Mutating a minibinder against a putative conserved protein

The target is a putative conserved protein, or possibly one domain of it: MAVFAGYVDLRIAVADHVGNRNISDVMSRLTQAAEAWLNQKLRAREQITMDTVTFTSGVGALPADYLEMIALYDTSGRYPLTQGTLQEVKRVNSPYWRYAIDGSSVYLYGVTGSRNIEYYASLPTISASATGSNWLLQKYPNVYLYAVGLEAAKFLRDAELTQATAALLQGAMNDLKIDDERAQWGNGAVRLQMQTP

The starting binder has 91 residues: SSKKLKKQLKLIRKFRKMSDKDALKEAKKILKKHGIEITKKDEKEIEKKRKKEDKSLGDFLALLVVFAEANANGFKSFSELLNFVSFFMFG

Predicted complex (target, then binder):
């Protein structure tokens, strides 16, 4: 398993992966493209983030790193609100327990004040500094290596390397998925197996 | 440079040089090691999908084999493998 202290170590590993062909000028762009793809594909436990949304006259901004809603909570912070359509939320007698999302905005009719939000956040980008890092690079370095390596293989137009790297990436992604599922369901899954009919 | 990458590349290149008959035989052998059987119905699906993507039988089978090799026990059936590779590569 590869061990990467930071972005500089990932760059070296990607360069080696492509046989030291010259990709240094585009490495940051390839890393960002890989991160964009990973943000579409990953919904891991490590991405779960708590924050607040401040509403002014029923409109608030989603967090800058927002990917997907888990819950928007009521005033108490204990009960999740229900998602509805923008039309439902804009009605004069709209229920205060419904919200809608449109672009980067969230709508909650008539509300001024803060609400707790729980959501999946995007990966912190790592390419701004040699020591840049995040949880994915630390815990699953091969996912990062093969995701950036796939973008590099495509850039170089190397069909064989693209095919091999895609397969390795999926293998690494599946290992991550198994780890994440086991952590979420481990005790529950064991107890269900022991409670046979 | 890595051991896993070199193995995958060798496998792809091996399949590219094979006749269709030899490629199918070798793919069946490798996939059986991963608990995956190819039926006559599956063979028809392979022909349908590889022709849709304009690939030789050898090139298409190489994709299936390298995904199974990279993801030990990751696929429970041939249909699961074929559908995943088709979506991931050709989406």
């Amino acid at each position: 398993m590869a061990v990467f202290a930071g972005y500089v170590d990932l760059r070296i590993a990607v360069a080696d992966h492509v046989g030291n062909r010259n990709i240094s000028d585009v490495m940051s762009r390839l890393t960002q493209a890989a991160e964009a793809w990973l943000n579409q594909k990953l919904r891991a436990r490590e991405q779960i983030t708590m924050d607040t949304v401040t509403f002014t006259s029923g409109v608030g901004a989603l967090p800058a790193d927002y990917l997907e809603m888990i819950a928007l909570y009521d005033t108490s912070g204990r009960y999740p609100l229900t998602q509805g359509t923008l039309q439902e939320v804009k009605r004069v007698n709209s229920p205060y327990w419904r919200y809608a999302i449109d672009g980067s905005s969230v709508y909650l009719y008539g509300v001024t004040g803060s609400r707790n939000i729980e959501y999946y956040a995007s990966l912190p980008t790592i390419s701004a500094s040699a020591t840049g890092s995040n949880w994915l690079l630390q815990k699953y370095p091969n996912v990062y290596l093969y995701a950036v390596g796939l973008e590099a293989a495509k850039f170089l137009r190397d069909a064989e390397l693209t095919q091999a790297t895609a397969a390795l990436l999926q293998g690494a992604m599946n290992d991550l998925k198994i780890d994440d599922e086991r952590a979420q369901w481990g005790n529950g899954a064991v107890r269900l197996q022991m409670q046979t009919p | 440079s890595s051991k896993k990458l070199k193995k995958q590349l060798k496998l792809i290149r091996k399949f590219r040089k094979m006749s269709d008959k030899d490629a199918l035989k070798e793919a069946k052998k490798i996939l059986k090691k991963h608990g995956i059987e190819i039926t006559k119905k599956d063979e028809k699906e392979i022909e349908k999908k590889r022709k849709k993507e304009d690939k030789s039988l050898g090139d298409f089978l190489a994709l299936l084999v390298v995904f199974a090799e990279a993801n030990a026990n990751g696929f429970k059936s041939f249909s699961e493998l074929l559908n995943f590779v088709s979506f991931f590569m050709f989406g």

The site centres on the target helix spanning E160 to N174. Binder helices 1, 4 and 5 cover its small alanines and their neighbours, while binder R13 and R16 form salt bridges with target E160. Every structure and effect described here comes from computational prediction, not measurement.

Trial 1 combines S1H, F67M and A70M. Binder S1 has no stable partner, F67 lies against target A166, A167 and Q170, and A70 meets target A167 and L168. Relative to the parent sequence, meaning the best design so far, the mutations weaken the predicted interaction. Both methionines keep the old partners and H1 hydrogen-bonds to the backbone of target H17, so the contacts leave the loss unexplained.

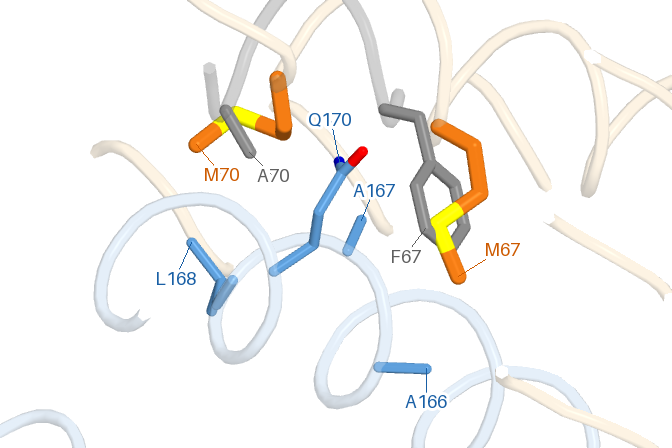
F67M and A70M beside target A166, A167, L168 and Q170, with old side chains gray, new ones orange and target residues blue. Throughout, dashed lines are the polar contacts of just the one model drawn; the text follows the consensus of the predictions, so the two can differ.

Trial 2 makes L9V, next to target E160 and A164, and V66L, over target A167. Against the parent sequence, predicted binding is far weaker. Both new side chains only graze the target, suggesting that shape matters here as well as hydrophobicity.

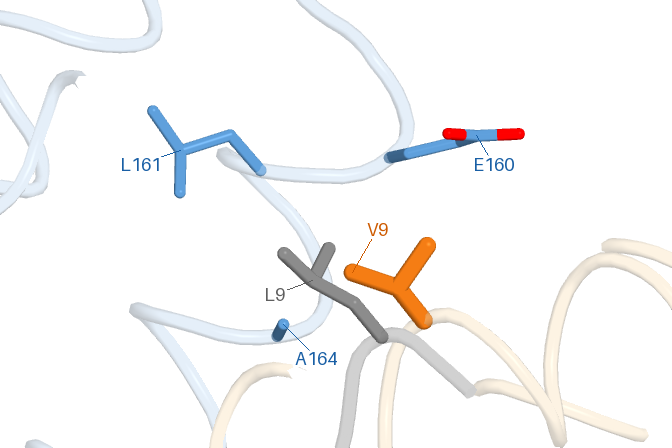
L9V beside target E160, L161 and A164.

Trial 3 puts K4E and L5F in helix 1, where K4 touches target L168 and L5 nestles among target H17, L161 and L168. The variant's predicted grip is far looser, and no reliable binding arrangement emerges. The ring may fit poorly, or the charge reversal may be costly.

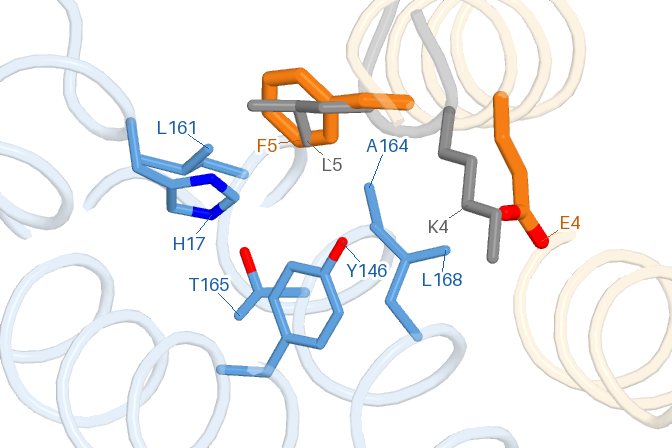
L5F and K4E near target H17, L161 and L168.

Trial 4 tries L5E, I12L and M89S. Binder L5 occupies that same patch, I12 meets target E160, Q163 and A164, and M89 grazes target A166. The mutations make the predicted interaction far weaker, leaving the binder's placement uncertain. A charge among the target's leucines is a plausible cause.

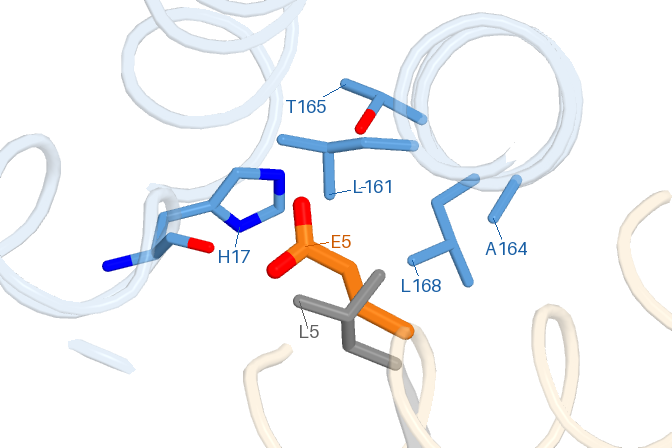
L5E, overlaid on the earlier design's pose, near target H17, L161 and L168.

Trial 5 pairs Q8E with G74L. Binder Q8 rests on target A164 and L168, while loop residue G74 has no lasting contact. Compared with the parent sequence, modelled binding is weaker. E8 keeps its partners and L74 reaches target N174, but binder N71 trades its hydrogen bond to that asparagine for bonds to the target backbone, perhaps a poor exchange.

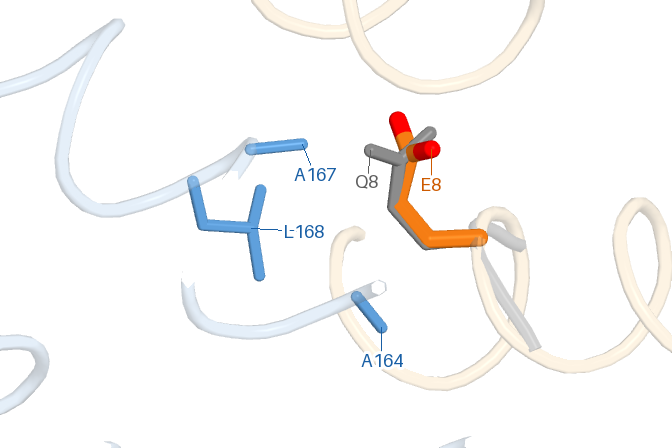
Q8E beside target A164, A167 and L168.

Trial 6 introduces F67L and F88A. Binder F67 covers target A166, A167 and Q170, and F88 meets target W37 and A166. The predicted grip is looser. L67 loses target A166 and A88 makes no steady contact, so the smaller side chains probably leave nonpolar surface uncovered.

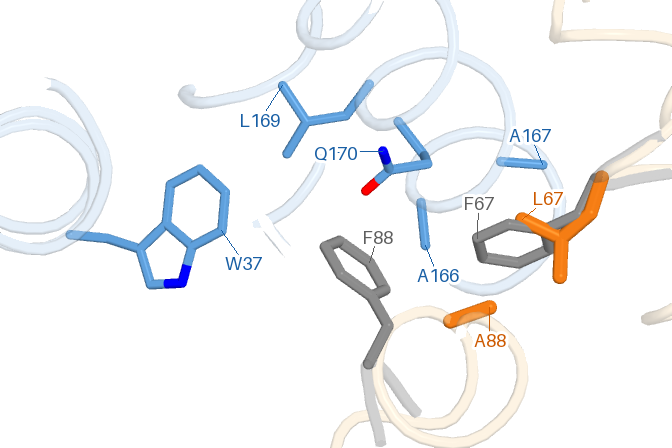
F67L and F88A near target W37, A166, A167 and Q170.

Trial 7 combines L5G, L63K and A70S. Binder L5 touches target H17, L161 and L168, L63 touches target Q163, and A70 touches target A167 and L168. The predicted interaction becomes far weaker, with no dependable placement. Each mutation reduces hydrophobic character, a likely cost, though their shares cannot be separated.

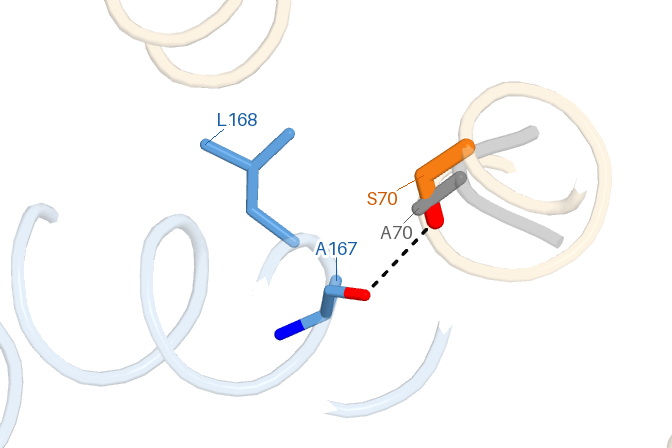
A70S beside target A167 and L168.

Trial 8 makes D59S in helix 4 and F87W in helix 5, where neither old residue steadily touches the target. Against the parent sequence, predicted binding is stronger, and both mutations carry forward. W87 reaches target K41 and the target loop at Q193 and M194, while S59 grazes target Q163. Binder F67 and N71 also gain hydrogen bonds to target Q170. The larger ring plausibly extends the interface, although removing the aspartate's charge may contribute.

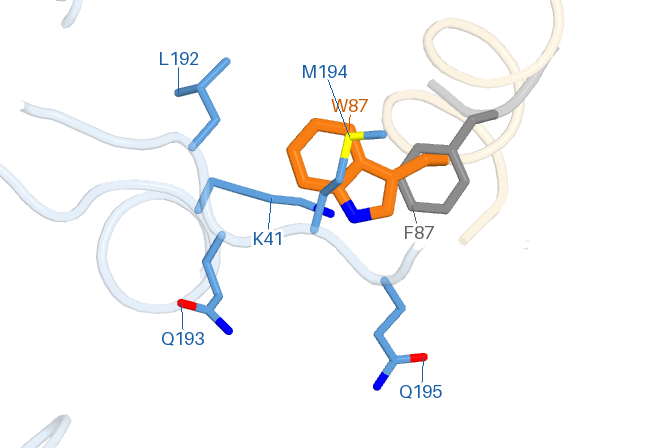
F87W beside target K41, L192, Q193 and M194.

Trial 9 tries R13L, A70V and F88E. Binder R13 pairs with target E160, A70 touches target A167, and F88 now sits among target W37, A166, L169, Q170 and M173. The modelled grip is far looser, and the complex is uncertain. Losing a salt bridge and placing a charge in a largely nonpolar pocket could both hurt.

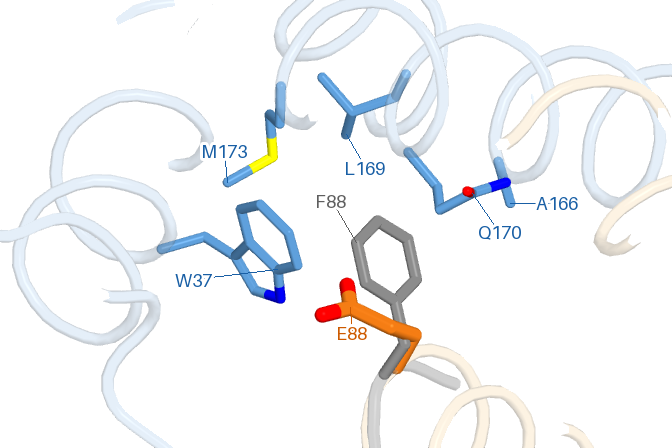
F88E, overlaid on the earlier design's pose, near target W37, L169 and M173.

Trial 10 brings Q8N, A68V and A70Q. Binder Q8 touches target A164 and L168, A70 touches target A167, and A68 has no stable partner. The mutations strengthen the predicted interaction, and all three join the parent sequence. N8 gives up target L168 but hydrogen-bonds to the backbone of target A164, while Q70 spans target A167 and L168. V68 stays off the interface, and binder W87 adds target L192 and a backbone hydrogen bond to target K41. The new hydrogen bonds may help, but no mutation can be credited alone.

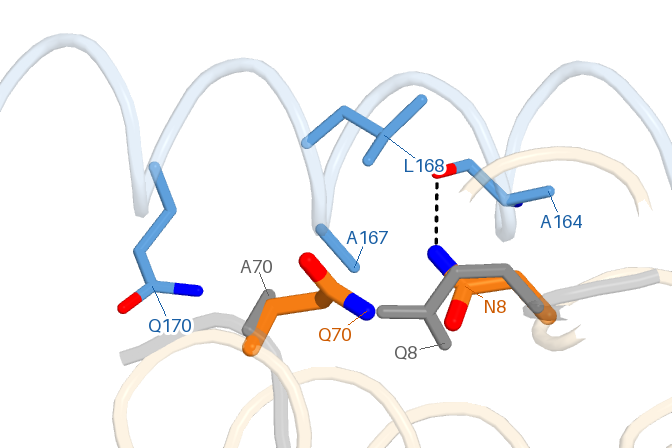
A70Q and Q8N beside target A164, A167 and L168.

Trial 11 makes L9M, by target E160 and A164, and M89I, which replaces a residue now resting on target A166. Compared with the parent sequence, computed binding is weaker. M9 adds target L161, but I89 only skims target A166, and binder F84 and W87 lose target L192. Loosening at that loop may outweigh the gain.

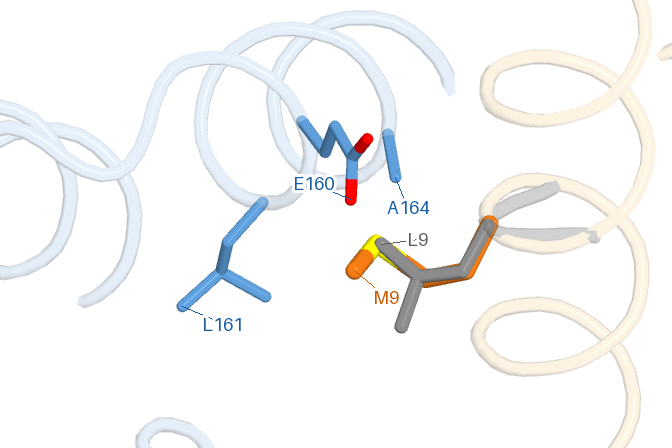
L9M beside target E160, L161 and A164.

Trial 12 combines L5E, R16F and F88I. Binder L5 lies against target L161 and L168, R16 pairs with target E160, and F88 fills the pocket by target W37. The predicted grip is far looser, with no trustworthy arrangement. Disturbing two nonpolar anchors and a salt bridge together is the likely reason.

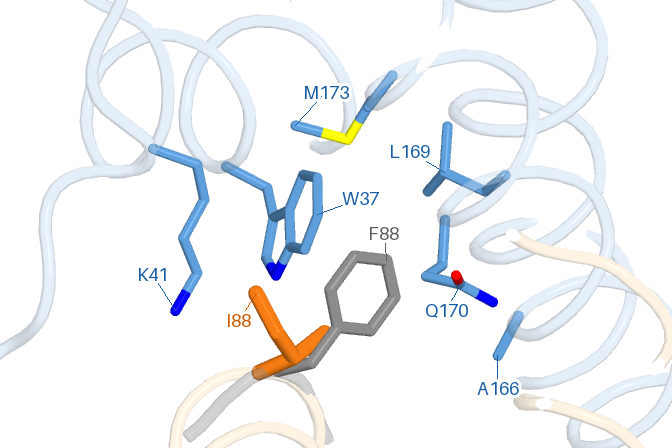
F88I, overlaid on the earlier design's pose, near target W37, L169 and M173.

Trial 13 tries I12L, F67T and F75N. Binder I12 meets target E160, Q163 and A164, F67 covers target A166, A167 and Q170, and F75 brushes target Q170. The predicted interaction becomes far weaker, and the binder cannot be placed confidently. Replacing two rings with small polar groups may undermine the interface or the binder's own fold.

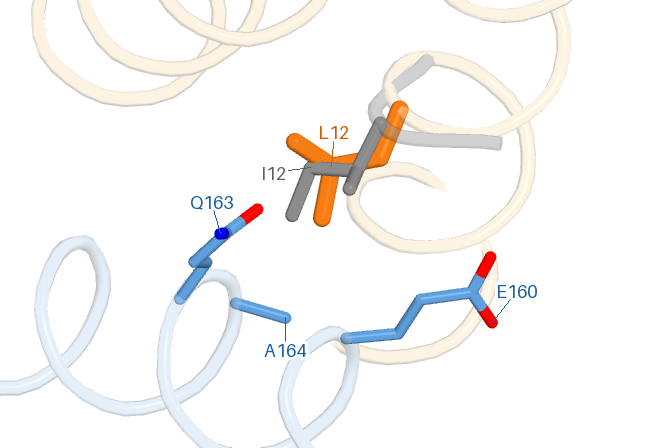
I12L beside target E160, Q163 and A164.

Trial 14 pairs V66K with W87D. Binder V66 sits on target A167, and W87 lies across target K41, L192, Q193 and M194. Against the parent sequence, predicted binding is far weaker. K66 hardly reaches target A167, and D87 keeps only the backbone hydrogen bond to target K41, forming no salt bridge. Lost packing probably explains the drop.

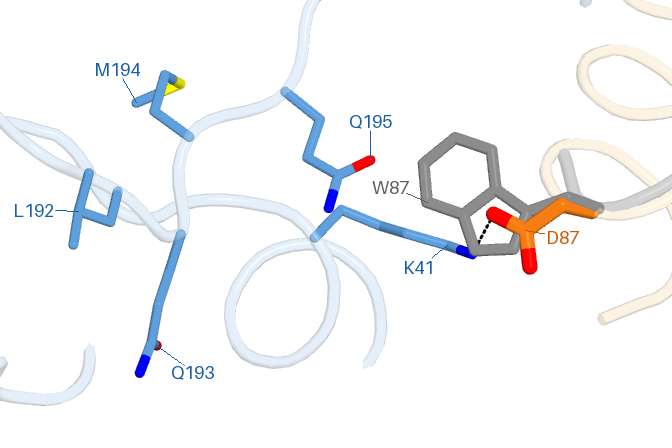
W87D beside target K41, L192, Q193 and M194.

Trial 15 makes L9M, F67M and F88Y. Binder L9 touches target E160 and A164, F67 covers target A166, A167 and Q170, and F88 occupies the pocket by target W37. The expected grip is far looser. M9 adds target L161, M67 keeps its partners, and Y88 hydrogen-bonds to the backbone of target A166 and Q170 but loses target M173. Binder F84 and W87 again lose target L192, suggesting that the new bonds cannot repay the disturbed packing.

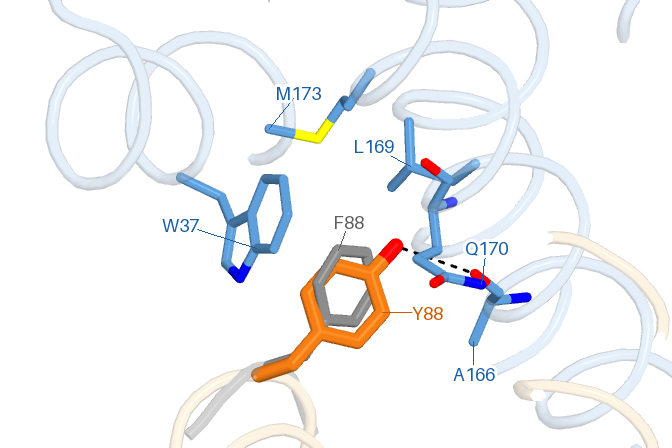
F88Y near target W37, A166, Q170 and M173.

The best design overall comes from trial 10, carries Q8N, D59S, A68V, A70Q and F87W, and is predicted to bind more strongly than the start: SSKKLKKNLKLIRKFRKMSDKDALKEAKKILKKHGIEITKKDEKEIEKKRKKEDKSLGSFLALLVVFVEQNANGFKSFSELLNFVSWFMFG

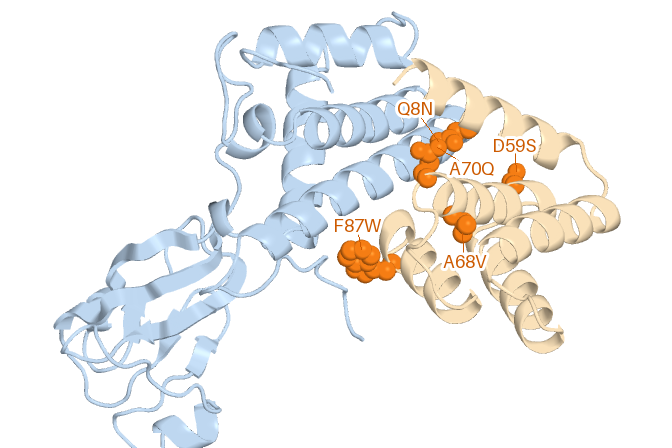
The final complex, with the target pale blue, the binder pale orange and side chains that differ from the start as orange spheres.

The predictions favor closely fitted nonpolar side chains along the target helix: binder L5, L9, I12, L63 and V66. They favor phenylalanine at binder positions 67 and 88, tryptophan at 87 to reach target K41 and the target loop, and arginines at 13 and 16 facing target E160. Neutral polar residues suit binder positions 8, 59, 70 and 71. Because mutations always come in groups, each preference is an inference. With that caution, the predictions favor avoiding charges at binder positions 5, 63, 66, 87 and 88, smaller replacements for the aromatic rings, and even modest reshaping of the nonpolar side chains that already fit.